# Side-chain swaps in a nanobody against Listeria single-strand binding protein

The target was the single-strand binding protein (helix-destabilizing protein) of Listeria.

Target sequence: MSFNLKNQTTLTGHISTDIYFKEVGDKKIPYAFFVIAVKQNYKTNGAYETDFIPIVAWRQQATFLQDNAMKGQLVTLQCSVTTKSMNVGQKRKTEIGLKLENFSLLEHKQAVIIRQTNKNMQVYPEDAFPPEDVMSQFDQAYGVEGMDQSGFPNGGFA

Starting nanobody sequence: QVQLQESGGGLVQPGGSLRLSCAASGDTSNAALVGWYRQSPGKQRELVATITGSGDTDHVYSVKGRFTISRENAKNAWYLQMNSLKPEDTGVYYCHAILGPFSQSWGQGTQVTVSS

The predicted pose of the binder on its target:
């Protein structure tokens, strides 16, 4: 893994969408896109608010996400901040984005599946697991290590 | 840039219902995440509900069982059905879309007022 010390962002949260994956261009470069949900550390109106942050990944990081990650999974991401300029009508607009440089899965897919099963059943815990917090107490770090590749930050092909 | 416009807000009595609509000016069928937020006076904007491109929904606890988000990709629109409305649901409701890594859009908001 190669750090650019001048441009680093760390995010910890849950993958909130499916992993959108495609191969781009004549060289079929792997590309992935997803949204991470990151809770704020204070309550607003009795609940923690969530930032939904789009993440783009290239090459090996995209392929490893496709193969190893799923919606709902707790992850930590190391990202770089990127920009893309585009024309919107008669105006040029610059957007800020995040490119994935490395990541770690912080829970097994099993924990996600159990949590989703409890949510879908809408069954309270006389015969079932307590809601969310028992499932998270069984979380364990899974063996998918952070990846050592990064793509070049060219603003993505999207 | 896709533009979003909310409609369906208004004044309603406690226990009543409203259906909010968000219409997009362009194709949102491939949006990764669309949703609804709300903002009460003097407070920060808060999430209400989301729906993903694959159709998975999520609702915050305070509205679960009362509000339902839905999405109609052919019309580039999504909706918030609000039942059993309470005074604490009062606020300006905004629709939101994450269309890609560099593309997000917000609507201008529609007022919902729940009072007797």

Nothing here was measured; every structure and every effect on binding is a computed prediction.

## Step 1: S to A at position 54 and P to A at position 101

What S to A at position 54 and P to A at position 101 did, basically, was sharply reduce predicted binding. In the starting nanobody (numbered sequentially, like the target), S54 in CDR2 hydrogen-bonded to target D18, and P101 in CDR3 lay against target F33. With alanine at both positions, the binder could not be placed reliably on the target.

One swap removed a hydroxyl, and the other removed a ring that offered nonpolar surface and restrained the backbone. Either loss could have been responsible. The starting design remained the parent sequence, the best so far and the base for the next swap.

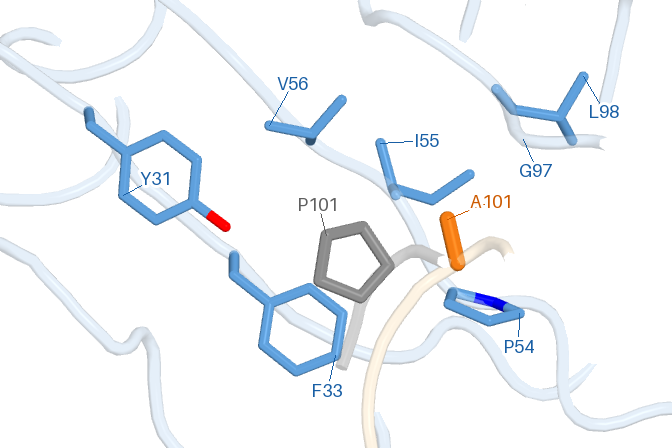
P to A at position 101, with the old side chain in gray, the new one in orange, and target residues including F33, P54 and V56 in blue. Only one of the repeated predictions is pictured each time, with dashes for its possible hydrogen bonds; a bond that most other predictions lack is treated as absent in the text.

## Step 2: N to L at position 30

Applied to the parent sequence, N to L at position 30 strongly favored predicted binding. Neither the asparagine nor the leucine at this CDR1 position kept a consistent contact with the target. Elsewhere, the hydrogen bond from binder Q1 to target K93 disappeared.

The contacts did not explain the gain. Exchanging a polar amide for a hydrophobic side chain may have changed how CDR1 arranged itself, but that is conjecture. L30 was carried forward.

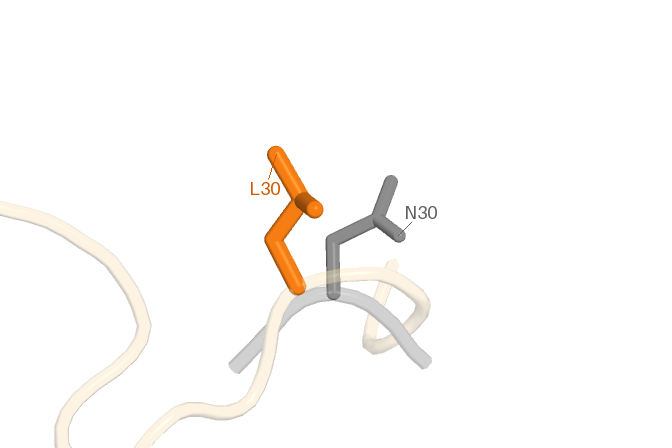
N to L at position 30, with no target residue near enough to be drawn.

## Step 3: T to F at position 52

The effect of T to F at position 52 on computed binding, judged against the parent sequence, was a large reduction. The CDR2 threonine had only grazed target S16 and K71. The phenylalanine pressed against target S16 and the target's own F52, but the binder shifted. Binder L33 parted from target T17, binder T50 left target F52, and binder S54 lost its hydrogen bond to target D18.

A rigid aromatic ring probably suited this partly polar spot poorly, gaining its own packing at the expense of the surrounding fit. The swap was dropped.

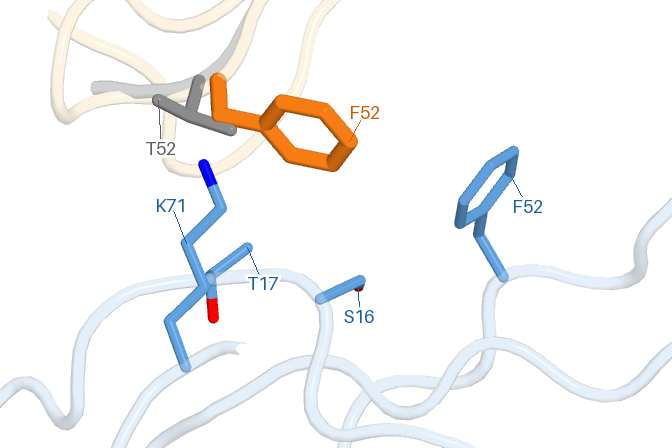
T to F at position 52, beside target S16, T17, F52 and K71.

## Step 4: A to Y at position 32 and T to Y at position 52

The modeling suggested that A to Y at position 32 with T to Y at position 52 greatly loosened binding relative to the parent sequence. Binder A32, in CDR1, had nestled against target Y20 and F33, while binder T52 had lightly brushed target S16 and K71. No dependable arrangement emerged for the variant.

Tyrosine may have been too large for the space that alanine occupied, and an aromatic ring at position 52 had already fared badly alone. The share of each swap could not be separated, and neither was kept.

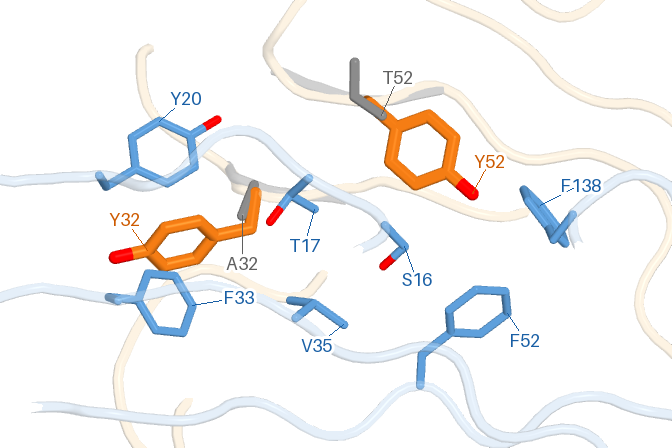
A to Y at position 32 and T to Y at position 52, with target residues including S16, T17, Y20, F33 and F52.

## Step 5: T to W at position 57 and F to S at position 102

There was reason to expect that T to W at position 57 with F to S at position 102 made binding much weaker. Binder T57, in CDR2, had scarcely reached target K119, whereas binder F102, in CDR3, had rested on target K84, E95, I96 and G97. The variant's position on the target was uncertain.

Serine is too small to cover the strand surface that the phenyl ring had covered, which offered a likely explanation, although the bulky tryptophan could also have interfered. The parent sequence was unchanged.

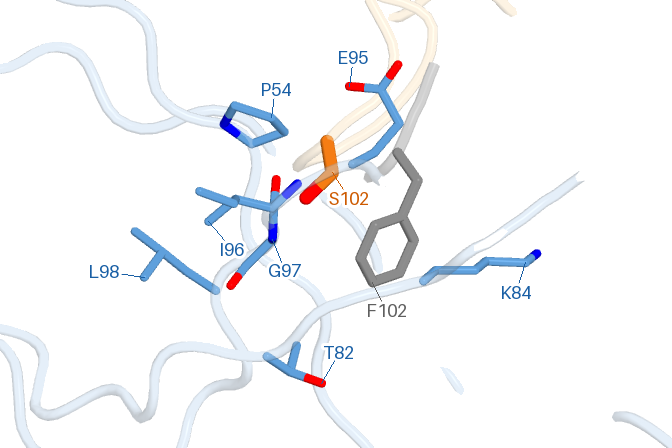
F to S at position 102, with target residues including T82, K84, E95, I96 and G97.

## Step 6: T to R at position 52 and F to Y at position 102

In the predictions, T to R at position 52 with F to Y at position 102 appeared to boost binding. Where threonine had made only glancing contact, binder R52 hydrogen-bonded to the backbone and side chain of target S16. Binder Y102 preserved the ring's packing against target K84, E95, I96 and G97 and added a hydrogen bond to target T82.

Both changes made chemical sense: arginine carries hydrogen-bond donors on a flexible arm, and tyrosine adds a hydroxyl without giving up the ring. Because they came together, neither could take sole credit.

The binder also shifted, separating its L33 from target T17 and its S54 from target D18. The same contacts had vanished in step 3, so their loss alone probably did not explain that result. R52 and Y102 joined L30 in the parent sequence.

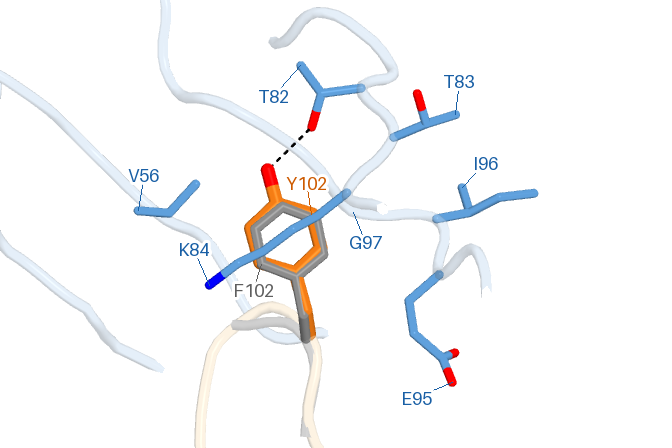
F to Y at position 102, among target residues including T82, K84, E95, I96 and G97.

## Step 7: P to R at position 101

In essence, P to R at position 101 cut predicted binding severely. In the parent sequence, the proline sat against target F33 and V56, a hydrophobic patch on the strands. With arginine there, no credible complex was obtained.

A long, charged side chain was probably a poor match for that patch, and losing proline may also have relaxed the shape of CDR3. This swap showed that a change at position 101 alone could upset the modeled interface. P101 was retained.

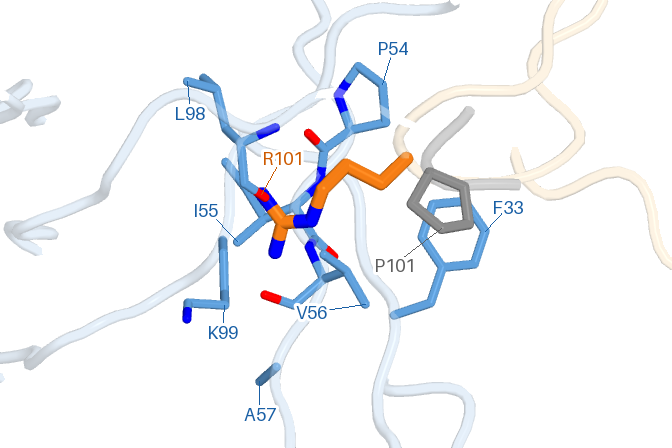
P to R at position 101, with target residues including F33, P54, V56 and K99.

## Step 8: I to F at position 98 and Q to Y at position 104

Applied to the parent sequence, I to F at position 98 and Q to Y at position 104 heavily disfavored modeled binding. Both lay in CDR3. Binder I98 had fitted among target F33, V35, F52 and P54, while binder Q104 had just skimmed target P54. The variant found no well-defined placement.

Phenylalanine kept position 98 hydrophobic, so any harm there more likely came from size and shape. A second new ring near target P54 could have added crowding. Both swaps were discarded.

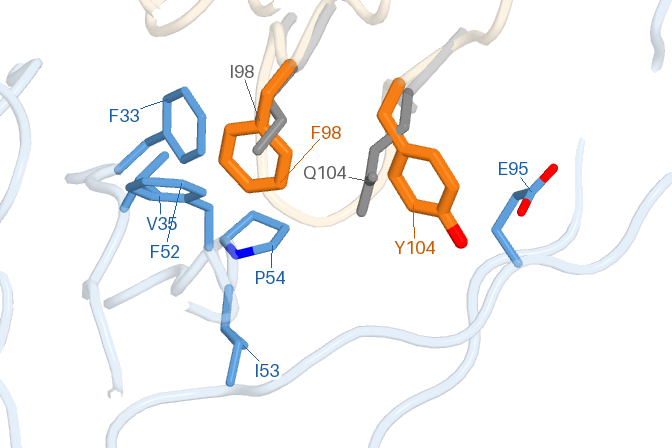
I to F at position 98 and Q to Y at position 104, with target residues including F33, V35, F52 and P54.

## Step 9: L to I at position 33 and P to V at position 101

Judged against the parent sequence, the effect of L to I at position 33 with P to V at position 101 was a steep fall in predicted binding. Binder L33, in CDR1, had leaned on target F52, and binder P101 on target F33 and V56. The variant's geometry was too uncertain to assign new contacts.

Both replacements were nonpolar and close in size to the originals, but both branch next to the backbone, and valine lacks proline's ring. Hydrophobicity alone therefore seemed insufficient at one or both positions. Neither swap was carried forward.

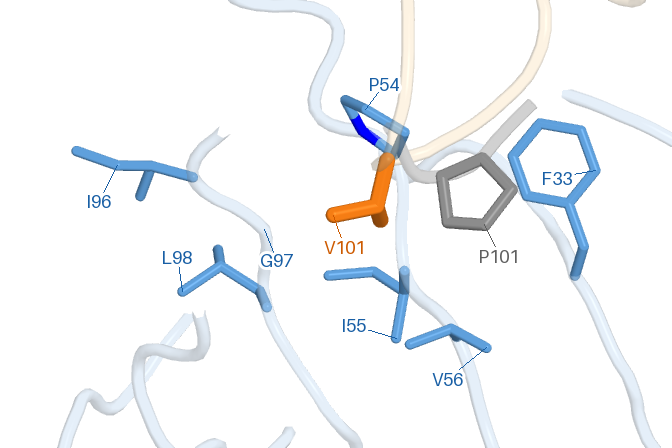
P to V at position 101, near target residues including F33, P54, I55 and V56.

## Step 10: Y to N at position 102

The modeling indicated that Y to N at position 102 left binding far looser than in the parent sequence. The tyrosine had hydrogen-bonded to target T82 while lying across target K84, E95, I96 and G97. The asparagine variant had no trustworthy binding position.

Asparagine can form hydrogen bonds, but it has neither the reach nor the broad face of tyrosine. Since phenylalanine had also supported a complex, the ring was probably the more important feature. Y102 stayed.

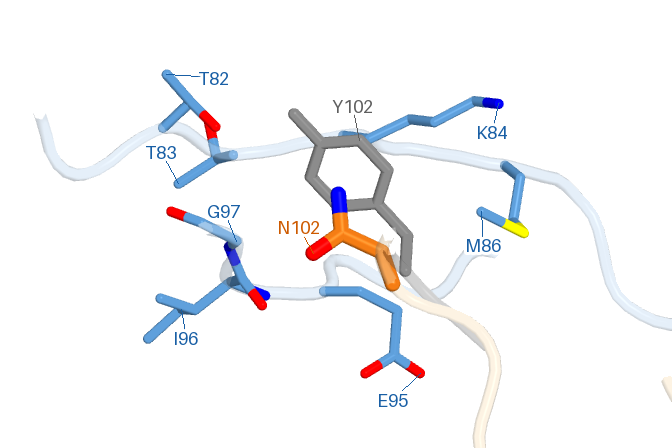
Y to N at position 102, with target residues including T82, K84, M86, E95 and I96.

## Step 11: I to E at position 98 and P to V at position 101

There were grounds to expect that I to E at position 98 with P to V at position 101 made binding far weaker. Together, binder I98 and P101 had covered target F33, V35, F52, P54 and V56. After the swaps, the nanobody could not be positioned with any assurance.

Burying a carboxylate among nonpolar residues is generally costly, so glutamate was a plausible cause. However, valine at position 101 had also been part of the loss in step 9 and could have contributed here. The parent sequence stood.

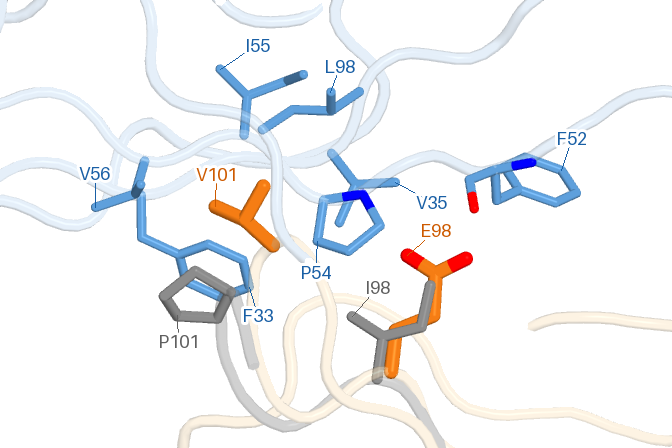
I to E at position 98 and P to V at position 101, with target residues including F33, V35, F52, P54 and V56.

## Step 12: A to F at position 32 and R to T at position 52

By the calculations, A to F at position 32 with R to T at position 52 appeared to compromise binding badly. Binder F32 touched target Y20 and F33, as alanine had, so the larger side chain gained no new partner. Restoring threonine gave up the hydrogen bonds to target S16 and left only faint contact with target S16, T17 and K71. The binder moved, and its I98 came away from target P54.

The ring may have wedged the surfaces apart, the missing arginine may have let CDR2 slip, or both. A32 and R52 were kept.

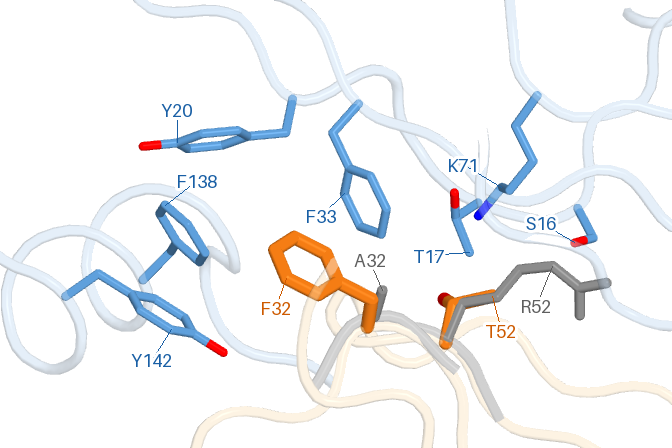
A to F at position 32 and R to T at position 52, with target residues including S16, T17, Y20, F33 and K71.

## Step 13: Y to R at position 102

What Y to R at position 102 did, put simply, was reduce computed binding by a wide margin. The swap removed the ring that had lain on target K84, E95, I96 and G97, along with the hydroxyl that had reached target T82. No convincing complex resulted.

Arginine might have paired with target E95, but it would also have brought positive charge near target K84. Taken with the asparagine result, this pointed to a need for aromatic packing that polar groups did not replace. The swap was set aside.

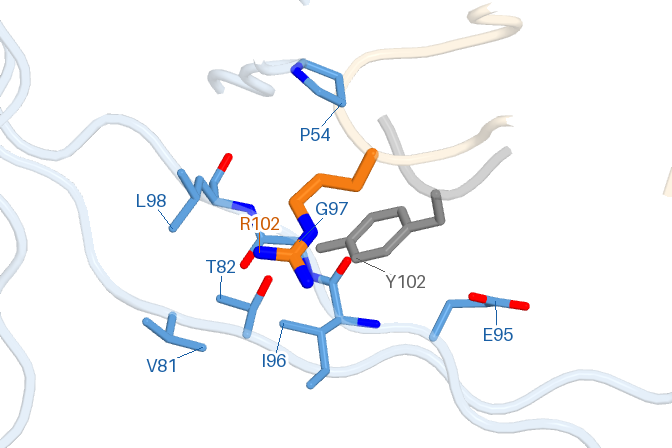
Y to R at position 102, with target residues including T82, E95, I96 and G97.

## Step 14: L to V at position 33 and S to E at position 54

Introduced into the parent sequence, L to V at position 33 and S to E at position 54 strongly disfavored predicted binding. Binder L33 had contacted target F52, and binder S54 by this stage hydrogen-bonded to target K71. The variant's orientation on the target was unresolved.

Valine may have been too short to reach the target ring. Glutamate could in principle have paired with target K71, but binder D56 already formed a salt bridge there, and another acid may have competed with it. Neither explanation was tested alone, and neither swap was kept.

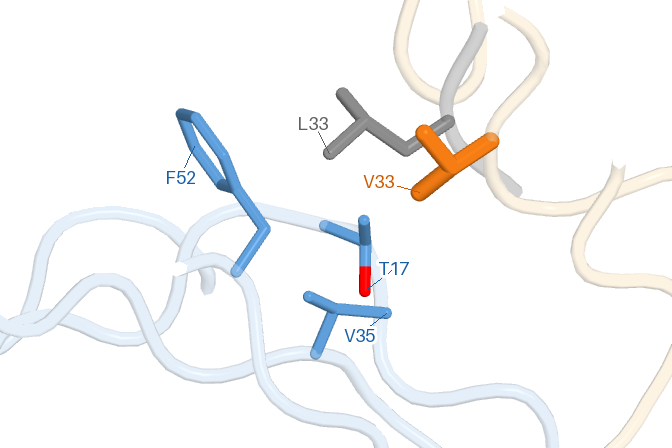
L to V at position 33, beside target T17, V35 and F52.

## Step 15: L to Y at position 33 and P to Y at position 101

The effect of L to Y at position 33 with P to Y at position 101, relative to the parent sequence, was a large drop in expected binding. Binder L33 had met target F52, and binder P101 had met target F33 and V56. The tyrosine variant yielded no reliable placement.

Although both positions faced aromatic target residues, offering them aromatic partners together did not help. The rings may have lacked room, or CDR3 may have depended on proline for its shape. Both swaps were rejected.

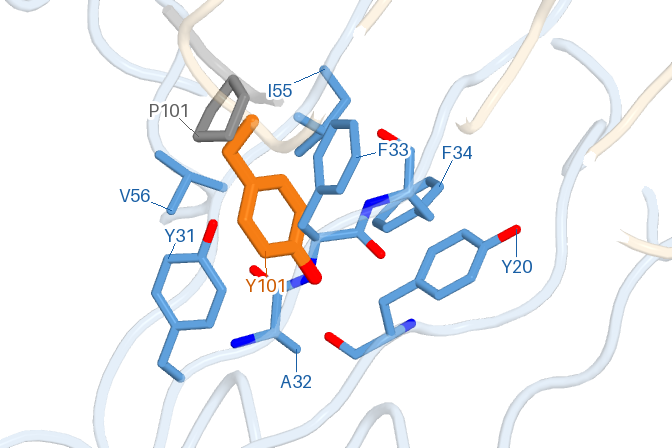
P to Y at position 101, with target residues including Y20, Y31, F33 and V56.

## The resulting design and what this target favors

The best design came from step 6 and carried N to L at position 30, T to R at position 52 and F to Y at position 102. Its predicted binding was far better than that of the starting nanobody, although the interface was modeled with only moderate confidence.

Final sequence: QVQLQESGGGLVQPGGSLRLSCAASGDTSLAALVGWYRQSPGKQRELVATIRGSGDTDHVYSVKGRFTISRENAKNAWYLQMNSLKPEDTGVYYCHAILGPYSQSWGQGTQVTVSS

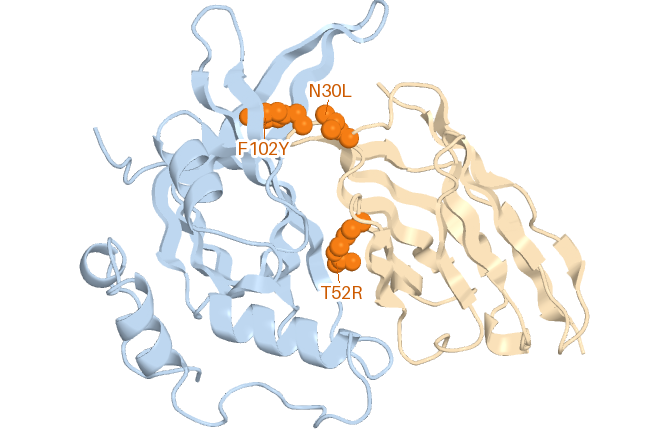
The whole final complex, with the target in pale blue, the binder in pale orange, and the changed side chains L30, R52 and Y102 as orange spheres.

The predictions favored compact nonpolar side chains against the target's hydrophobic strand surface. Binder I98 and P101 covered target F33, V35, F52, P54 and V56, with binder A32 against target Y20 and F33. Binder L33, L47 and T50 also gathered around target F52. Binder position 102 favored an aromatic ring over target K84 and E95 to G97, where tyrosine could also hydrogen-bond to target T82.

At the target's loops, the favored design used polar groups: binder R52 for target S16, binder S54 and D56 for target K71, and framework E46 for target N45. Leucine at binder position 30 gave a large predicted gain without any lasting target contact.

The clearest things to avoid, each disfavored on its own, were phenylalanine at binder position 52, arginine at 101, and asparagine or arginine at 102. Large rings at 32, the replacements tried for L33, S54 and I98, and the other replacements for P101 also fared poorly, but only in paired swaps, so those warnings are less certain.